# An antibody Fv against a phosphopantetheine-binding protein

A serine in an aspartate-serine motif marks this site on the target, a phosphopantetheine-binding protein. Around it lie nonpolar helical side chains and loops bearing acidic residues. All structures and binding outcomes here come from computer prediction, not from experiment.

Target: MDETMQVIHRYIMSRDDDLKEEVGLDDDLFASGILDSMGLLGLVSHLEDVYQTNIDLSEIDIDKISTIRKISLELVPTTSAE

Starting Fv: VH: QVQLQESGPGLVAPSQSLSITCTVSGFSLTDYAVNWVRQPPGKGLEWLGMIISNGKTGYNSALKSRLSISKDNSKSQVFLKMNSLHTDDTARYYCARQTRRGLDYWGQGTTLTVSS VL: DIVLTQSPASLSASVGETVTITCRASGNVYNRLAWYQQKQGKSPQLLVYYADNLEDGVPSRFSGSGSGTQYSLKINSLQPDDFGSYYCQHRVILPLTFGGGTKLEIK

Predicted complex (target, then binder):
């Protein structure tokens, strides 16, 4: 699990006290009930703060953000200074 | 007692800007999201956008270049601003409280007419 | 954007009949589907959340069902107070689009 996936994973685990089991990097977050529109906005707000960036959710396909791994790849920019 | 009440200008000329205020009571804007929804005369409901408790916003993708939602938690007010109005923006504008279930409390709405 | 297609766009029925309104989504909405009732001249009211849960105070003659991309609202034993418009809305991702609505007229 790389650093970006760890940030997302920690956020998801921290916001829902009812999660009994650790969420896998490839578990479907929408089918499991973990994410919806409000949860996604909260996660995006968190990622914008951590990475000091803007994340645009318009026109996003749910298939591209359904897991922690996909969110890391689709929504988090690569380090531009490198 | 949960209440939401919209207030706006009523009549506005084309190309001008709209500003509508939603005043809430019986709950805190730090605990709940608020949505904006409009309804043209005789037509269906159109979701405009929302603001969640921490201030992050989301918008209708077709309208987002013209919309801005903001709030003042201490005044219990949510604001909708829309630029570059045209006659198709004539509608009743609602604010509504959001929970994980849906939009459980709605204001009575305020009518905007865009006409010369 | 996920598009919601309601059918029928309008219908007329007699008191005591059972009617069903459908909502088809262009993509899976994972049961994040709500139904609203709007009576003439009034604000919408939440009826059903999470596809099949009745909001408090909603009569048990209303029921929601469905999964994936196909959802329905059923009204058993139609009453005069049930006429008006009905809208589905999904809440899975932005934008939180509404269906086009169904106008229910009592004969």
């Amino acid at each position: 699990m790389d650093e970006t996936m760890q940030v997302i994973h920690r956020y998801i685990m921290s916001r829902d006290d009812d999660l009994k089991e650790e969420v896998g990097l490839d578990d479907d977050l929408f089918a499991s009930g973990i994410l919806d529109s409000m949860g996604l906005l909260g996660l995006v707000s968190h990622l914008e703060d951590v990475y000091q960036t803007n994340i645009d959710l318009s026109e996003i396909d749910i298939d591209k953000i359904s897991t922690i791994r996909k969110i890391s790849l689709e929504l988090v920019p690569t380090t531009s200074a490198e | 007692q949960v209440q939401l009440q919209e207030s706006g200008p009523g009549l506005v000329a084309p190309s001008q800007s709209l500003s509508i205020t939603c005043t809430v009571s019986g709950f805190s804007l730090t605990d709940y999201a608020v949505n904006w929804v409009r309804q043209p005369p005789g037509k269906g409901l159109e979701w405009l956008g929302m603001i969640i408790s921490n201030g992050k916003t989301g918008y209708n993708s077709a309208l987002k270049s013209r919309l801005s939602i903001s709030k003042d938690n201490s005044k219990s007010q949510v604001f909708l601003k829309m630029n570059s109005l045209h006659t198709d923006d004539t509608a009743r504008y609602y604010c509504a409280r959001q929970t994980r279930r849906g939009l459980d409390y709605w204001g009575q709405g305020t009518t905007l007419t865009v006409s010369s | 954007d996920i598009v919601l297609t309601q059918s029928p766009a309008s219908l007329s029925a007699s008191v005591g009949e059972t009617v069903t309104i459908t909502c088809r989504a262009s993509g899976n909405v994972y049961n994040r589907l709500a139904w609203y009732q709007q009576k003439q001249g009034k604000s919408p009211q939440l009826l059903v959340y999470y596809a099949d849960n009745l909001e408090d105070g909603v009569p048990s003659r209303f029921s929601g069902s469905g999964s994936g991309t196909q959802y329905s609202l059923k009204i058993n034993s139609l009453q005069p107070d049930d006429f008006g418009s009905y809208y589905c809305q999904h809440r899975v991702i932005l934008p939180l689009t509404f269906g086009g609505g169904t106008k229910l007229e009592i004969k």

Numbering runs sequentially along each chain. The serine is target S37, which meets the light-chain CDR-L3 backbone. Light-chain loops also cover target F30 and I62, while the heavy chain reaches target M38, L41, S45 and E48. Each round modifies the current lead, initially the starting Fv, and is compared with it.

## Round 1: heavy-chain R100K, light-chain R91G

Heavy-chain R100 in CDR-H3 has no lasting target contact, and light-chain R91 in CDR-L3 hydrogen-bonds to target S37 through its backbone. What happens when they become lysine and glycine?

Prediction: The pair is predicted to stabilize the complex and becomes the current lead. Glycine keeps the backbone bonds, lysine grazes target M38, and heavy-chain M50 now rests against M38 too. Removing bulk may allow a closer fit, though neither substitution can be credited alone.

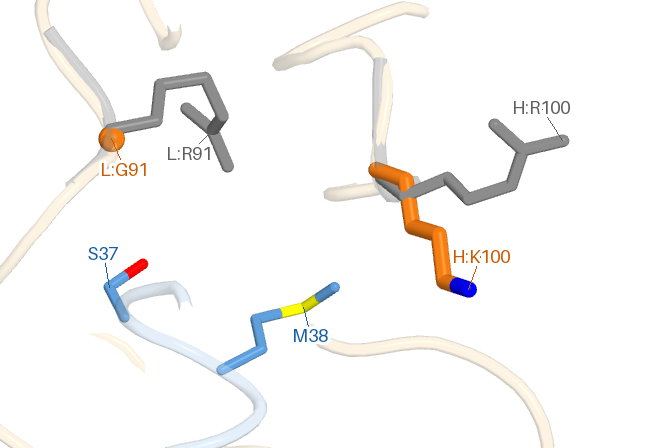
Light-chain R91G and heavy-chain R100K near target S37 and M38, with old side chains gray, new ones orange and target residues blue. Throughout, dashed lines are the polar contacts of just the one model drawn; the text follows the consensus of the predictions, so the two can differ.

## Round 2: light-chain V92Y

Light-chain V92 lies against target F30 and shares a backbone hydrogen bond with target S37. How does tyrosine fare here?

Prediction: It is predicted to destabilize the complex severely. No reliable binding arrangement emerges. The ring probably needs more room than this spot offers.

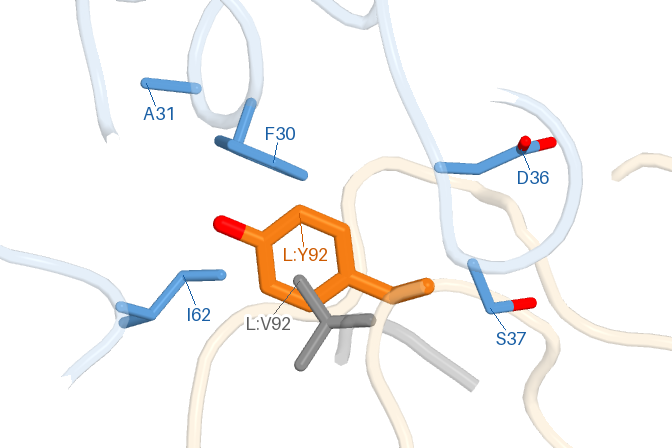
Light-chain V92Y with target F30, S37 and I62.

## Round 3: heavy-chain G58Y, light-chain R32S

Heavy-chain G58 in CDR-H2 only brushes target L41, while light-chain R32 in CDR-L1 hydrogen-bonds to the backbone of target F30 and L35. What do tyrosine and serine, respectively, do?

Prediction: A large destabilization is predicted, and the Fv's placement becomes uncertain. Serine may be too short to reach the target backbone, tyrosine may crowd the interface, or both.

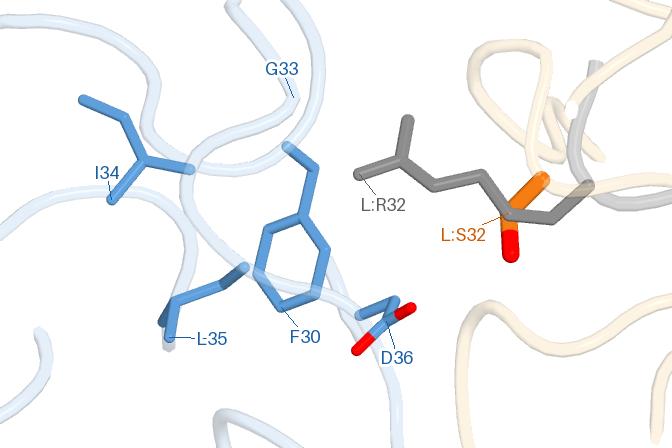
Light-chain R32S with target F30, G33 and L35.

## Round 4: heavy-chain A33Y, light-chain V92W

Heavy-chain A33 in CDR-H1 lightly touches target M38, and light-chain V92 meets target F30 and S37. What follows from putting aromatic rings at both?

Prediction: The complex is predicted to be far less stable, with no dependable docking. Tryptophan plausibly repeats the crowding suspected in round 2, but the alanine substitution may contribute.

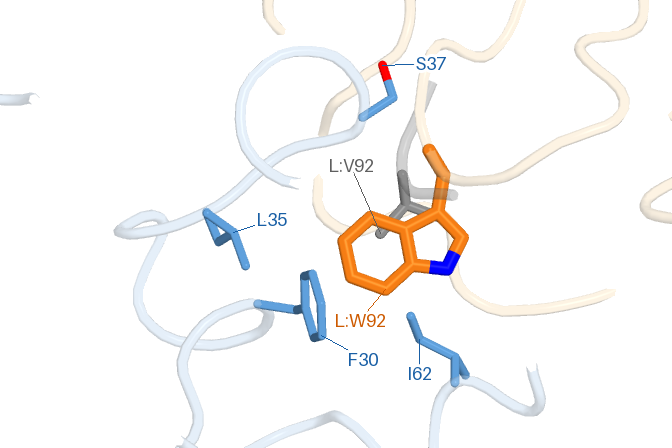
Light-chain V92W with target F30, S37 and I62.

## Round 5: heavy-chain K56F, light-chain I93L

Heavy-chain K56 in CDR-H2 lies along target L41 and S45 and forms a salt bridge with target E48. Light-chain I93 in CDR-L3 contacts target F30 and I62. What if they become phenylalanine and leucine?

Prediction: Together they are predicted to destabilize the complex. Phenylalanine covers target L41, V44, S45 and E48 but cannot form the salt bridge, and leucine keeps only I62. The wider nonpolar contact may not repay the lost charge pair.

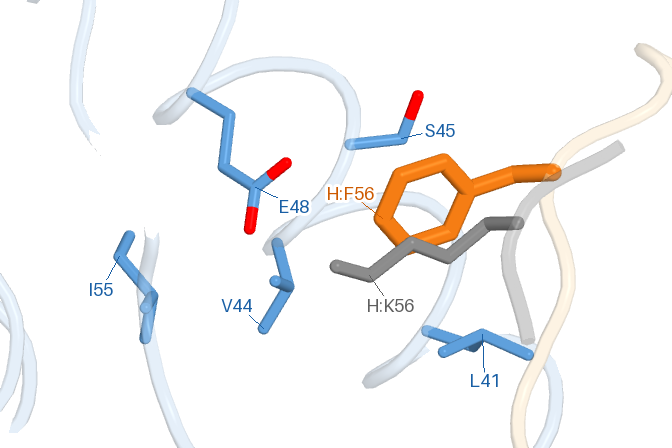
Heavy-chain K56F with target L41, V44, S45 and E48.

## Round 6: light-chain Y30R and I93Y

Light-chain Y30 in CDR-L1 covers target F30, A31 and I62, and light-chain I93 shares F30 and I62. How do arginine and tyrosine compare?

Prediction: Predicted stability falls. Arginine forms salt bridges with target D28 and D63 but leaves I62, while the new tyrosine contacts I62 without F30. Heavy-chain I52 gains target M38 and light-chain L94 gains target S37, but light-chain G91 loses a hydrogen bond to S37. Exposed salt bridges compete with water and may not offset the losses.

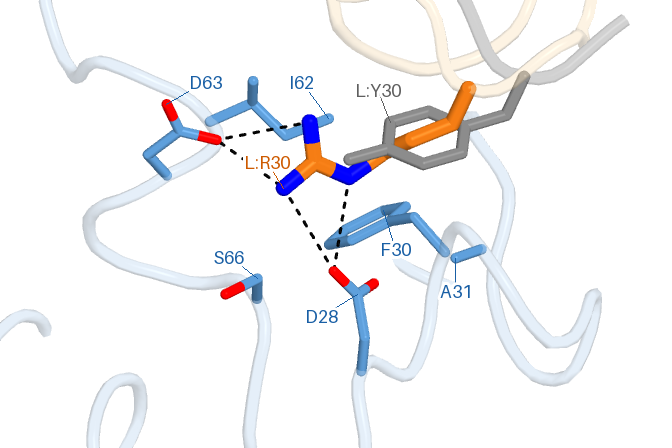
Light-chain Y30R with target D28, F30, A31, I62 and D63.

## Round 7: heavy-chain G58K

Heavy-chain G58 just reaches target L41. What does lysine do here on its own?

Prediction: This substitution is predicted to destabilize the complex greatly, leaving no trustworthy docked structure. Glycine may be needed for its small size or its backbone flexibility, which would also fit round 3.

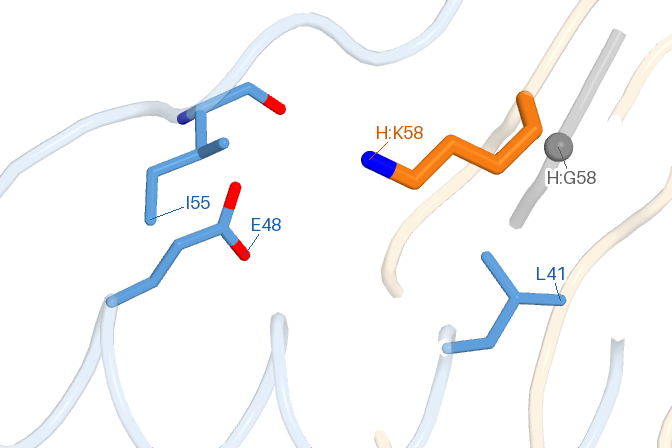
Heavy-chain G58K with target L41, E48 and I55.

## Round 8: light-chain L94I

Light-chain L94 in CDR-L3 rests against target L41. Does switching to its isomer matter?

Prediction: Isoleucine is predicted to stabilize the complex, and the current lead now carries it. Its partner is still target L41, so the contacts do not explain the gain. Branching nearer the backbone may improve the fit or steady the loop.

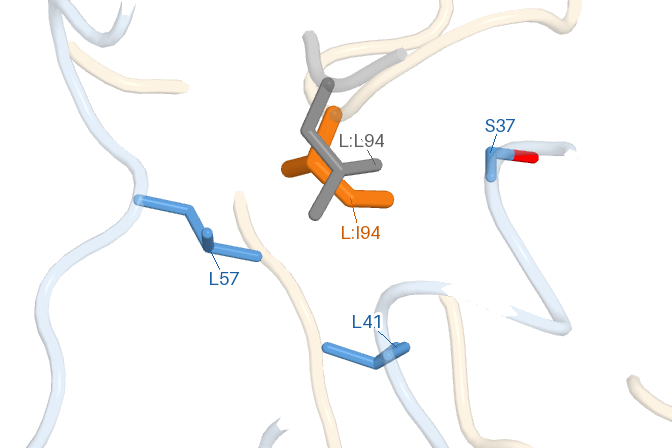
Light-chain L94I with target S37, L41 and L57.

## Round 9: light-chain Y30N

Light-chain Y30 spans target F30, A31 and I62. What changes with asparagine?

Prediction: The modelled complex is destabilized. Asparagine keeps target F30 and A31 but misses I62, as arginine did, suggesting that the ring's coverage of this nonpolar patch matters.

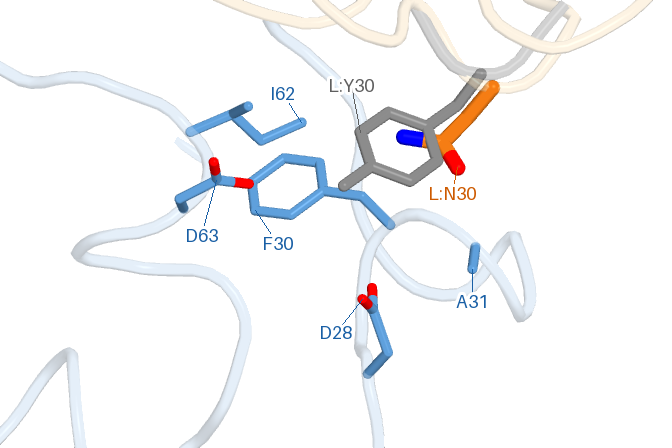
Light-chain Y30N with target F30, A31 and I62.

## Round 10: light-chain R32Y and V92R

Light-chain R32 bonds to the backbone of target F30 and L35, while light-chain V92 now contacts target F30 and I62 as well as the S37 backbone. What do tyrosine and arginine bring?

Prediction: They are predicted to destabilize the complex sharply. The old contacts persist at both positions, tyrosine adds contact with target F30 and D36, and arginine pairs with target D63. However, light-chain Y30 loses target I62. Crowding may displace it, though the contacts hardly explain so large a drop.

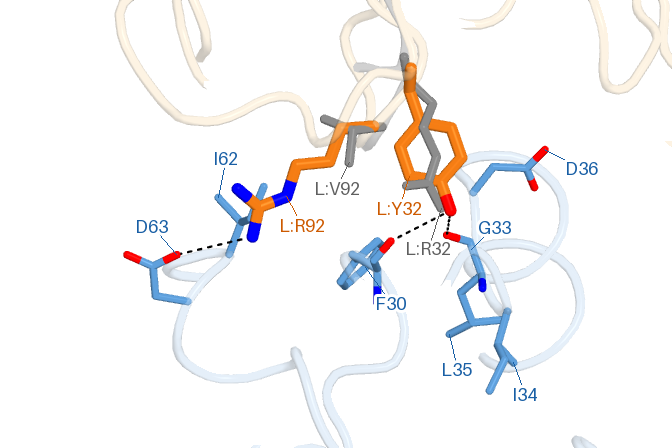
Light-chain R32Y and V92R with target F30, L35, D36, I62 and D63.

## Round 11: heavy-chain K56M, light-chain G91Y

Heavy-chain K56 contacts target L41 and S45 and pairs with E48, and the light-chain G91 backbone bonds to target S37. What is the effect of methionine and tyrosine?

Prediction: Destabilization is predicted. Tyrosine preserves the bonds to target S37, while methionine adds target V44 but gives up the salt bridge. As in round 5, the missing charge is a likely but unisolated cause.

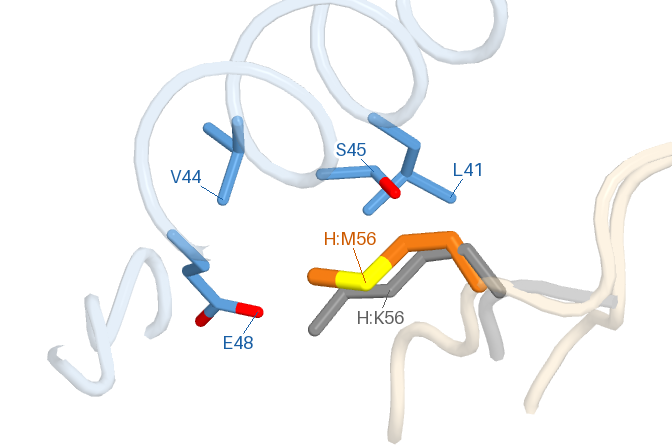
Heavy-chain K56M with target L41, V44, S45 and E48.

## Round 12: heavy-chain T57Y, light-chain N28V

Heavy-chain T57 in CDR-H2 skims target L41, and light-chain N28 in CDR-L1 skims target I62. How do tyrosine and valine fare at these edges?

Prediction: The pair is expected to destabilize the complex. Tyrosine still only skims L41, and valine makes no lasting contact. Heavy-chain M50 trades target L41 for S37, and light-chain V92 loses target I62, so the cost may come indirectly through neighbors.

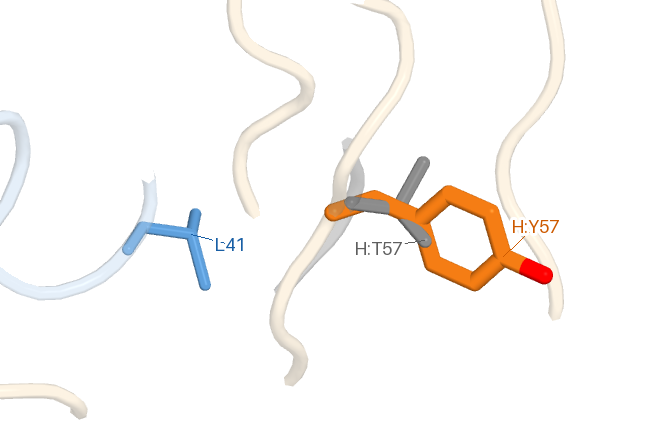
Heavy-chain T57Y with target L41.

## Round 13: light-chain Y30A

Light-chain Y30 lies across target F30, A31 and I62. What if it is trimmed to alanine?

Prediction: The trim is predicted to destabilize the complex. Only the contact with target F30 remains, supporting the inference that this position needs a broad side chain that reaches I62.

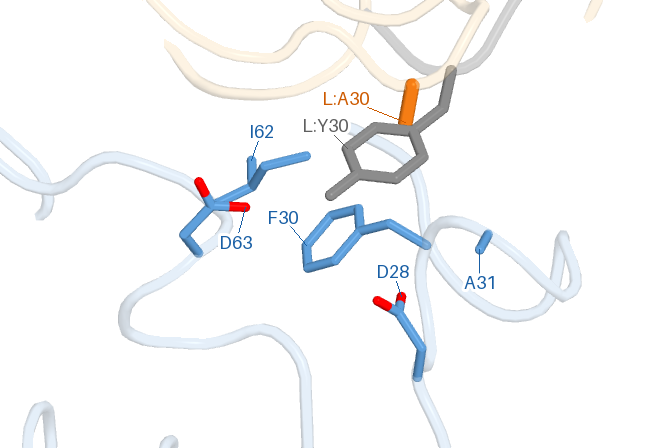
Light-chain Y30A with target F30, A31 and I62.

## Round 14: heavy-chain G58I and T99Y

Heavy-chain G58 is in marginal contact with target L41, as heavy-chain T99 in CDR-H3 is with target M38. What happens with isoleucine and tyrosine?

Prediction: Computed stability drops steeply, and no convincing binding mode is found. This fits a need for glycine at heavy-chain position 58, leaving the tyrosine's role unknown.

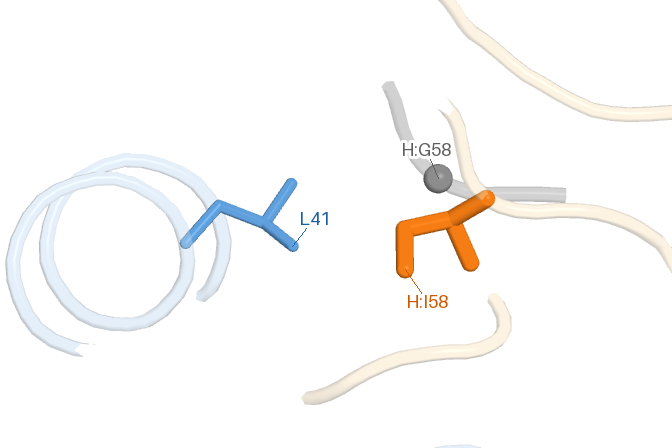
Heavy-chain G58I with target L41.

## Round 15: light-chain G91Y and I93H

Light-chain G91 bonds to target S37 through its backbone, and light-chain I93 now contacts target F30, L40 and I62. What do tyrosine and histidine do together?

Prediction: They are predicted to stabilize the complex, and both join the current lead. Tyrosine keeps the S37 bonds. Histidine gives up F30 but retains L40 and I62 and hydrogen-bonds to the target I60 backbone. Light-chain R32 also gains target G33, and light-chain I94 gains S37. A ring that both packs and hydrogen-bonds may suit this loop edge, although the substitutions cannot be credited separately.

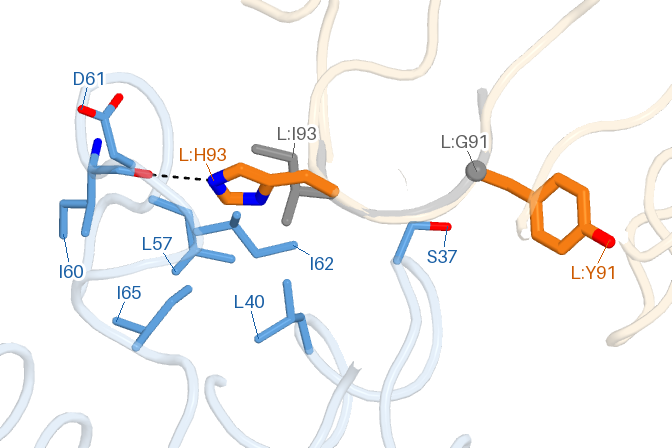
Light-chain I93H and G91Y with target S37, L40, I60 and I62.

## Round 16: light-chain L96N

Light-chain L96 in CDR-L3 makes only glancing contact with target S37. What does a polar amide do there?

Prediction: Predicted stability is essentially unchanged, so the current lead stays. Asparagine hydrogen-bonds to S37, and heavy-chain A33 settles against target M38. The new bond may merely repay the cost of shedding water.

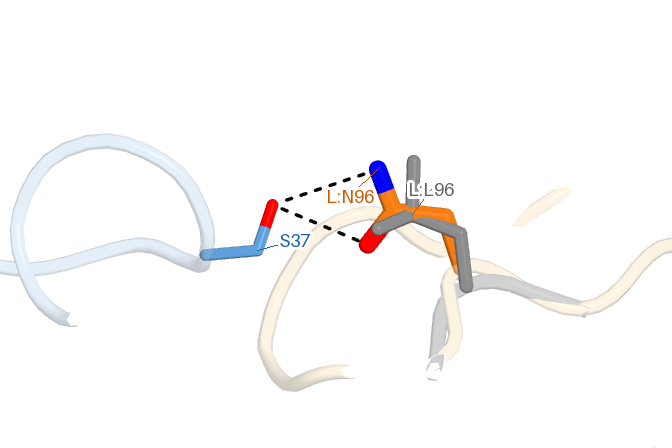
Light-chain L96N with target S37.

## Round 17: light-chain Y50K and I94Y

Light-chain Y50 in CDR-L2 has no lasting target contact, while light-chain I94 sits against target S37 and L41. How do lysine and tyrosine fare?

Prediction: The pair is predicted to destabilize the complex greatly. Lysine also stays clear of the target, and the new tyrosine keeps L41 but trades S37 for target L57. Heavy-chain A33 gains target M38, and heavy-chain Q98 bonds to S37. The ring may be too bulky, but the contacts leave the size of the loss unexplained.

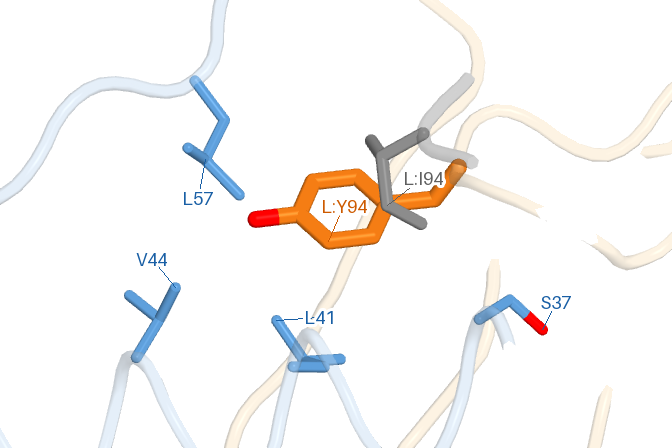
Light-chain I94Y with target S37, L41 and L57.

## The resulting design

The best design comes from round 15 and carries heavy-chain R100K with light-chain R91Y, I93H and L94I. Its complex is confidently modelled and predicted to be far more stable than the starting one.

Final Fv: VH: QVQLQESGPGLVAPSQSLSITCTVSGFSLTDYAVNWVRQPPGKGLEWLGMIISNGKTGYNSALKSRLSISKDNSKSQVFLKMNSLHTDDTARYYCARQTKRGLDYWGQGTTLTVSS VL: DIVLTQSPASLSASVGETVTITCRASGNVYNRLAWYQQKQGKSPQLLVYYADNLEDGVPSRFSGSGSGTQYSLKINSLQPDDFGSYYCQHYVHIPLTFGGGTKLEIK

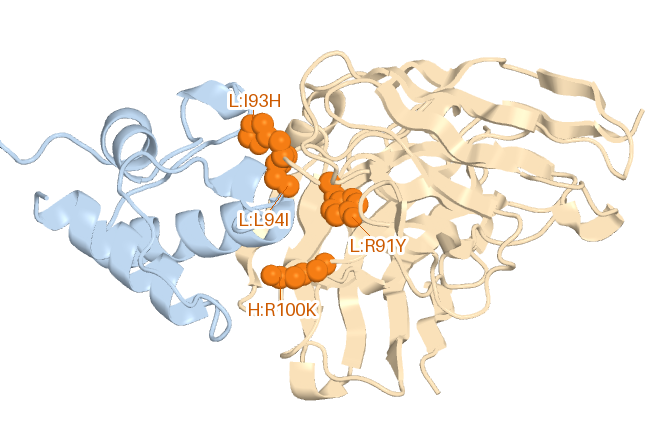
The final complex, with the target pale blue, the binder pale orange and side chains that differ from the start as orange spheres.

## What this target wants from a binder

The predictions favor a CDR-L3 backbone that hydrogen-bonds to target S37. Light-chain position 91 keeps these bonds with very different side chains, whereas position 92 does best with compact valine. Around target F30 and I62, the favored light-chain residues are aromatic Y30, R32 bonding to the target backbone, and H93 reaching the I60 backbone, though the evidence for the last two comes from paired substitutions.

Target M38 and L41 are best met by nonpolar side chains such as heavy-chain M50 and I52 and light-chain I94. Heavy-chain K56 appears to need its positive charge for target E48. Heavy-chain N54, K64 and Q98 contact target S45, D56 and M38, respectively, but are never varied.

The predictions argue against replacing heavy-chain G58, enlarging light-chain V92 or shrinking light-chain Y30. They also discourage giving up nonpolar coverage for exposed salt bridges, since extra contacts alone do not reliably raise predicted stability.